User: The target is the DUF4325 domain-containing protein from Methanosphaera sp. rholeuAM74.

Target sequence (residues unprefixed): MTIELKIVNYLDEYLISDKMAIALFNQIKNISDEKIIFDFTDVKHITPDFATQYVFIRENMAKNIEEINLTEEQKAIFMIAKIEL

Starting antibody Fv (heavy chain H: and light chain L:, each numbered sequentially): VH: EVQLQESGPSLVKPSQTLSLTCSVTGDSISSSLLSWIRKFPGNKLEYMGYIVSTNITYYHPSLKSRISITRDTSKNQHYLQLSSVTTEDTATYYCANGDGEYWGEGTLVTVSA VL: DIVLTQSPATLSVTPGDSVSLSCRASQSVSNDLHWYQQKSHESPRLLIKYASGLESGIPSRFSGSGSGTDFTLSINSVETEDFGMYFCQQVYSSLLTFGGGTKLEIK

Model: All structures and binding effects here are computed estimates that experiments would have to confirm.

User: The first trial is L:D32N, in CDR-L1, where the aspartate rests against the target's H45. Would this variant bind less well than the starting design?

Model: Yes, it is predicted to bind far less well, and no reliable binding pose emerges. Asparagine keeps the size but drops the charge, which suggests that the carboxylate matters.

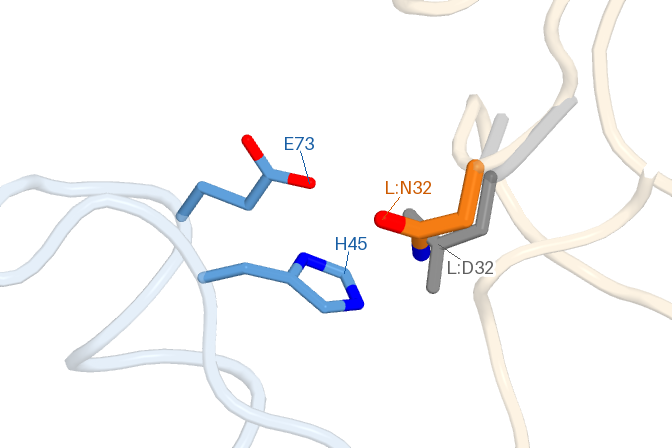
L:D32N is shown near H45 and E73, with the old side chain gray, the new one orange and target residues blue. Dashes in these pictures mark polar contacts in a single prediction; only those that persist from model to model count as bonds in the text.

User: In CDR-L3, L:V91 packs against H45 and hydrogen-bonds to it through its backbone. Is binding better or worse after L:V91S?

Model: Much worse, by prediction, with no dependable pose. Serine is smaller and polar, so it may give the histidine ring too little support.

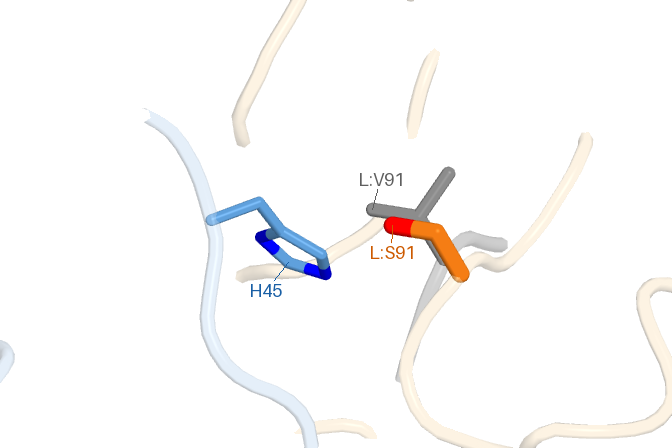
L:V91S is shown beside the target's H45.

User: H:V52T changes a CDR-H2 valine touching D12 and M20, and L:V91T changes the one against H45. Is the pair better, worse or a tie?

Model: Worse, by a wide computed margin, and its placement is uncertain. Both swaps trade a methyl for a hydroxyl that may be costly to bury, but their effects can't be separated.

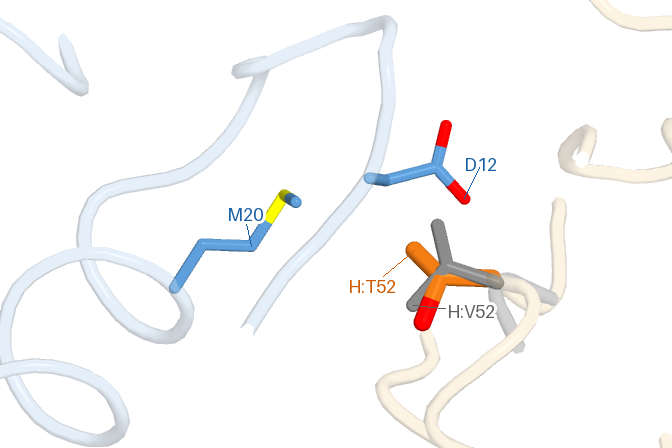
H:V52T is shown with the target's D12 and M20.

User: H:S53, in CDR-H2, hydrogen-bonds to the backbone of L11, and its own backbone bonds to D12. How does H:S53K look for binding?

Model: Promising: predicted binding improves, making this the best design so far. Lysine keeps the D12 bond, lies against L11 and hydrogen-bonds to the backbone of V8, though L:Y50 loses its bond to H45. The longer side chain probably helps by combining nonpolar packing with reach.

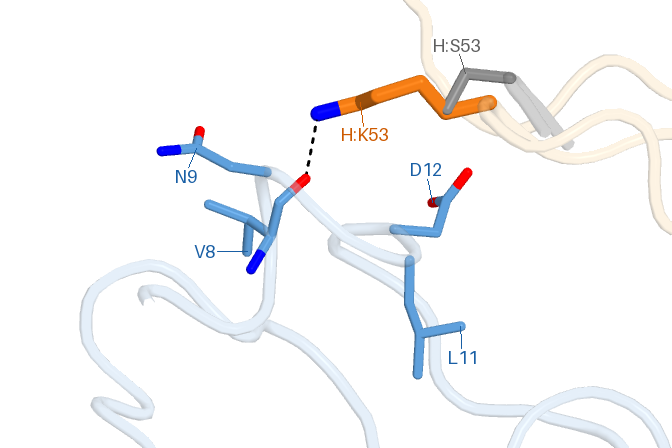
H:S53K is shown with the target's V8, N9, L11 and D12.

User: With that lysine in place, L:D32 touches H45 but lies near E73, another negative charge. Could L:D32S cost the binder some grip?

Model: Yes, the modelled grip loosens greatly. Serine makes no lasting target contact, and L:S94 loses a bond to the I16 backbone, although H:L33 gains one to D12 and L:Y50 regains its bond to H45. Any relief of repulsion apparently fails to compensate.

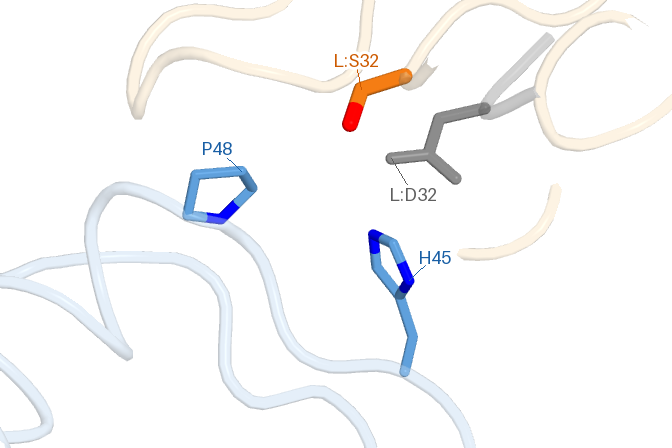
L:D32S is shown with the target's H45 and P48.

User: H:T54, in CDR-H2, leans on L11, and L:D32 still touches H45. What do H:T54Y and L:D32A together do to binding?

Model: They sharply weaken predicted binding, leaving no trustworthy pose. Losing the aspartate could be enough, given the earlier swaps there, so the tyrosine's effect is unknown.

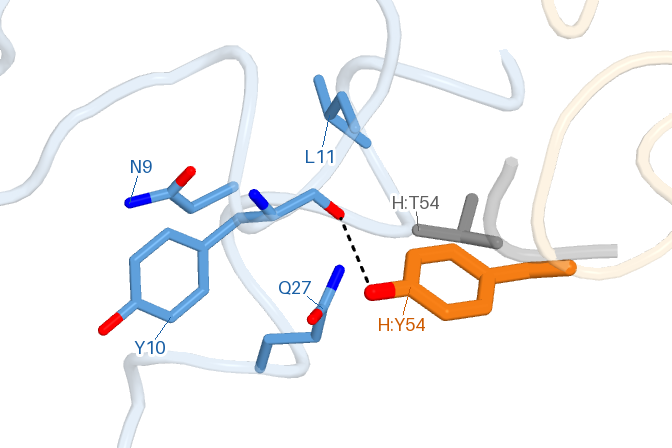
H:T54Y is shown with the target's N9, Y10, L11 and Q27.

User: H:L34W changes a CDR-H1 residue with no stable target contact, and H:K53S removes the lysine touching V8, L11 and D12. Would this bind less well than the best design so far?

Model: Yes, far less well in the prediction, which settles on no pose. The reversion undoes a helpful swap, and tryptophan may also crowd the loop's base.

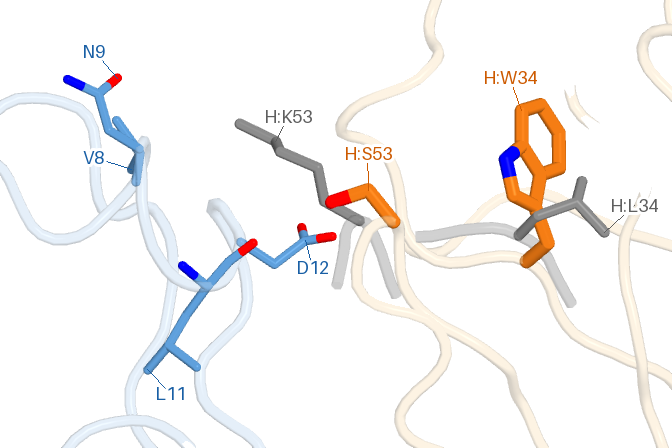
H:K53S and H:L34W are shown with the target's V8, N9, L11 and D12.

User: L:S94, in CDR-L3, hydrogen-bonds to D49 and the I16 backbone. Is binding better or worse with L:S94L plus the same H:K53S reversion?

Model: Much worse, as computed, and the binder can't be placed reliably. Leucine lacks serine's hydrogen-bonding hydroxyl, which may compound the loss of the lysine.

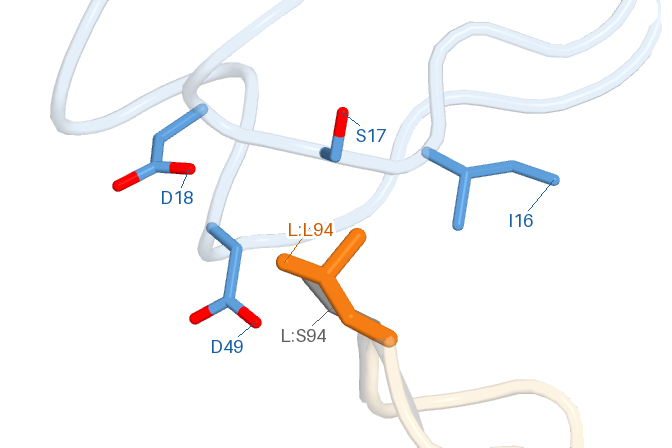
L:S94L is shown near the target's I16, S17, D18 and D49, with the variant laid onto the earlier design's pose.

User: H:L33, in CDR-H1, sits against Y14 and I16, and L:V91 against H45. Would you call H:L33R with L:V91S better, worse or a tie?

Model: Worse, with a large predicted loss and no convincing pose. Arginine may fit poorly between those largely nonpolar side chains, but L:V91S already hurts by itself.

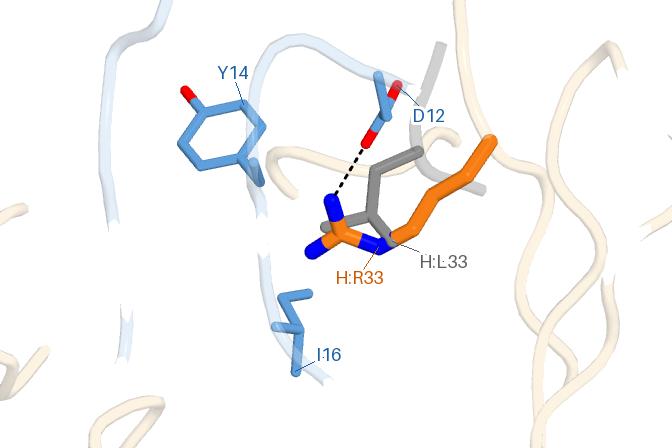
H:L33R is shown with the target's D12, Y14 and I16.

User: In CDR-H2, H:V52 touches D12 and M20, while H:Y58 has no persistent target contact. How does H:V52T with H:Y58D look?

Model: Very promising: predicted binding improves greatly, and both swaps join the best design so far. Threonine keeps the valine's partners, and aspartate settles against S17 and K19. H:Y50 gains a bond to S17 and contact with M20, and the H:L33 backbone bonds to D12, while some contacts with I16 and L11 go. A smaller, negative residue plausibly suits K19, though neither swap is tested alone.

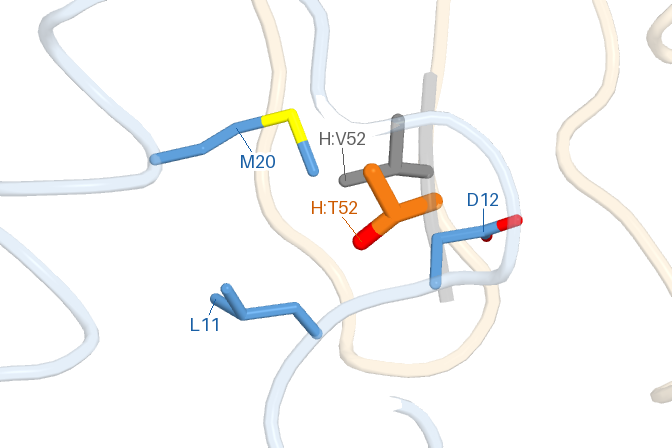
H:V52T is shown with the target's L11, D12 and M20.

User: H:S30, in CDR-H1, has no regular target partner, and the L:V91 backbone bonds to H45. Could H:S30K with L:V91S loosen the grip?

Model: Yes, the computed grip loosens a great deal. Lysine finds no partner and serine keeps the backbone bond, so the contacts don't explain the loss.

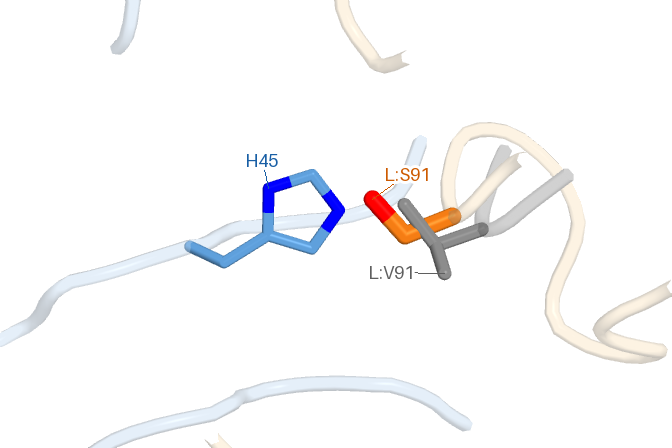
L:V91S is shown next to the target's H45.

User: In this design, L:D32 still touches H45 and lies near E73. What does L:D32N do to binding here?

Model: It again weakens predicted binding severely. Asparagine rests on P48 instead of H45, while H:L33 regains I16 and H:T54 regains L11. The aspartate may help position the light chain near H45.

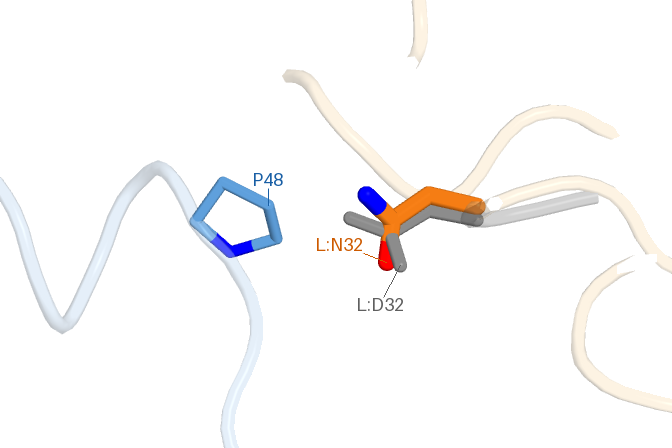
L:D32N is shown near the target's P48, with the old binder laid onto the new pose.

User: H:L33 touches D12 and Y14, with a backbone bond to D12. H:D99, in CDR-H3, touches Y14 and hydrogen-bonds to it. Would H:L33Q with H:D99M bind less well?

Model: No, it is expected to bind better, and becomes the best design so far. Glutamine keeps the leucine's contacts and adds a bond to the Y14 backbone. Methionine spans Y14 and H45, while H:E101 now bonds to Y14. Contact lapses between H:D58 and K19, and between L:D32 and H45. A closer fit around Y14 probably explains the gain, which belongs to the pair.

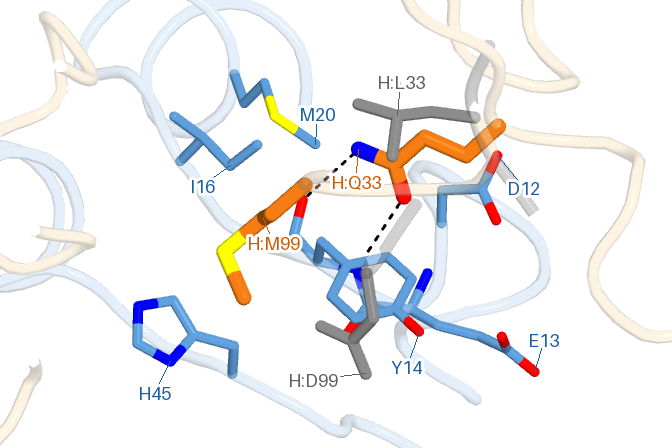
H:L33Q and H:D99M are shown with target residues including D12, Y14 and H45.

User: H:Y50, in CDR-H2, touches I16 and M20 and bonds to S17, and H:T52 touches D12 and M20. Is binding better or worse after H:Y50H with H:T52I?

Model: Far worse, according to the prediction. Both keep their packing and isoleucine adds L11, but histidine lacks the S17 bond, which passes to H:D58. H:Q33 also loses its hold on Y14 and its packing against D12. The pair may shift the neighboring loop, outweighing contacts regained with K19 and H45.

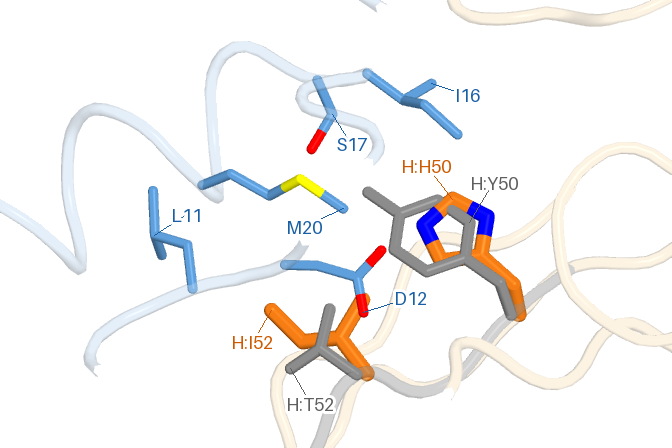
H:T52I and H:Y50H are shown with the target's L11, D12, I16, S17 and M20.

User: H:S32, in CDR-H1, only grazes D12, and L:V91 both touches and bonds to H45. Is H:S32Q with L:V91S better, worse or a tie?

Model: Worse, and the predicted drop is large. Glutamine still just grazes D12, serine adds a hydrogen bond to H45, and L:D32 touches H45 again. These contacts don't account for the drop, though it fits a preference for nonpolar valine.

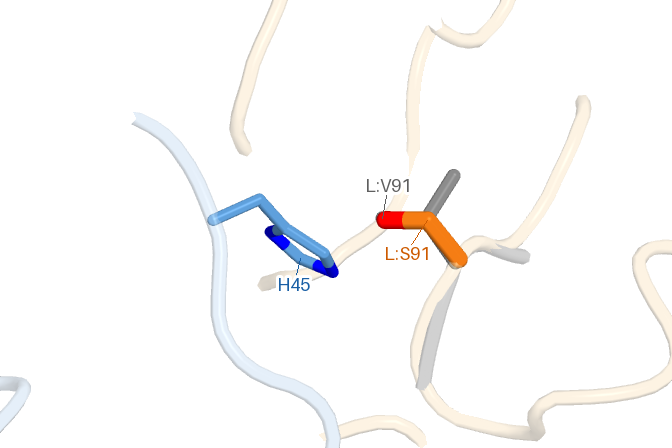
L:V91S is shown with the target's H45.

User: H:Q33 packs and bonds with D12 and Y14, while L:S93, in CDR-L3, just brushes D49. How does H:Q33H with L:S93K look?

Model: Poor; modelled binding deteriorates greatly. Lysine forms a salt bridge with D49, and histidine bonds to D12 and touches Y14 and I16. However, glutamine's bonds involving the backbone are gone, H:K53 loses D12 and H:D58 loses S17. That disruption probably outweighs the salt bridge.

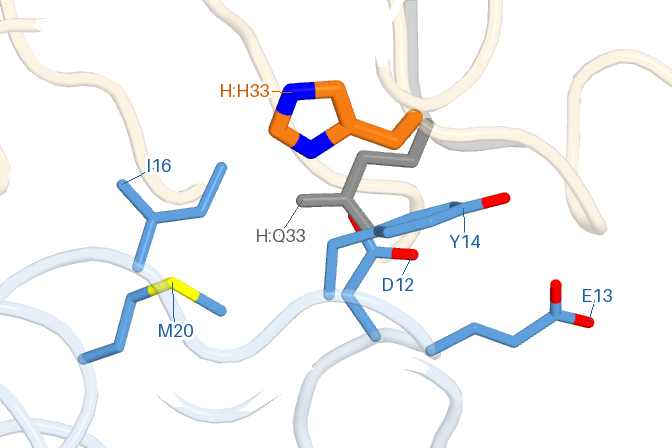
H:Q33H is shown with the target's D12, E13, Y14, I16 and M20.

User: H:Y50 still meets I16, S17 and M20, and L:S93 skims D49. What does H:Y50W with L:S93G do to binding?

Model: It weakens predicted binding. Tryptophan touches the same residues without the S17 bond, and glycine only brushes T47. H:T52 and H:I56 lose M20, and H:D58 loses S17. The larger ring may displace its neighbors, and glycine may loosen its own loop.

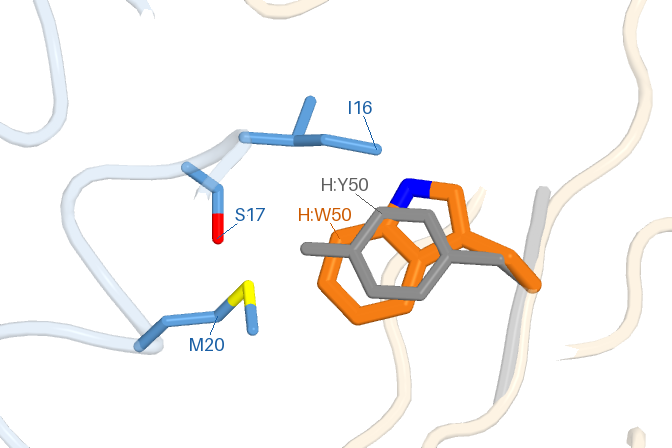
H:Y50W is shown with the target's I16, S17 and M20.

User: H:I29, in CDR-H1, makes no sustained target contact, and L:S93 hardly reaches D49. Could H:I29L with L:S93L cost some grip?

Model: Yes, the predicted grip loosens. H:L29 stays off the interface and L:L93 only skims D49, so the contacts offer no explanation.

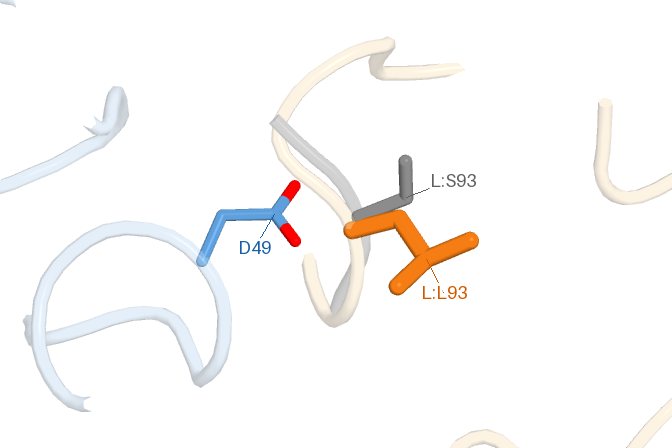
L:S93L is shown near the target's D49.

User: Which design comes out best overall?

Model: The one carrying H:L33Q, H:V52T, H:S53K, H:Y58D and H:D99M. It is predicted to bind far better than the start, with a confidently modelled interface.

Its sequence: VH: EVQLQESGPSLVKPSQTLSLTCSVTGDSISSSQLSWIRKFPGNKLEYMGYITKTNITDYHPSLKSRISITRDTSKNQHYLQLSSVTTEDTATYYCANGMGEYWGEGTLVTVSA VL: DIVLTQSPATLSVTPGDSVSLSCRASQSVSNDLHWYQQKSHESPRLLIKYASGLESGIPSRFSGSGSGTDFTLSINSVETEDFGMYFCQQVYSSLLTFGGGTKLEIK

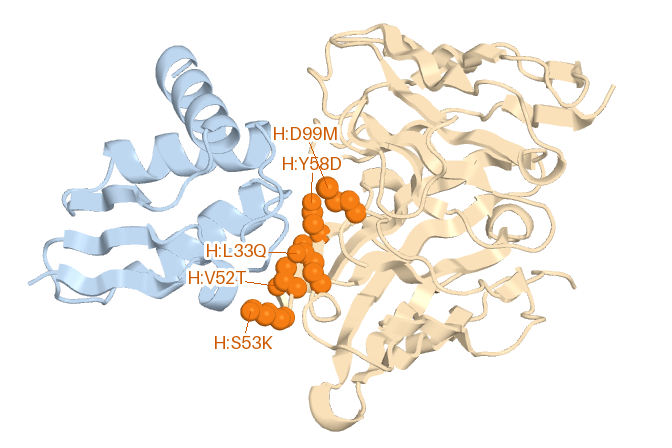
The whole final complex is shown with the target pale blue, the binder pale orange and side chains that differ from the start as orange spheres.

User: What does this target want from a binder?

Model: The predictions favor a heavy chain that combines packing with hydrogen bonds to the target's backbone. The long H:K53 reaches V8, H:T54 bonds to Y10 and L11, and the amide of H:Q33 bonds to Y14. Around the Y14 side chain, they favor nonpolar H:M99 alongside hydrogen-bonding H:E101. From I16 to M20, they favor the ring and hydroxyl of H:Y50, compact H:T52, nonpolar H:I56 and small, acidic H:D58. Of the retained swaps, only H:S53K is shown to help alone.

In the light chain, they favor keeping L:V91 and aromatic L:Y50 against H45, L:Y92 against P48, the hydroxyl of L:S94 at D49, and acidic L:D32 despite nearby E73.

The clearest things to avoid are replacing L:D32 and putting serine at L:V91. Other rings at H:Y50, arginine or histidine in place of H:Q33, and changes at L:S93 also fare poorly, though only paired swaps test them. An added hydrogen bond or salt bridge does not ensure better predicted binding, especially when existing contacts give way.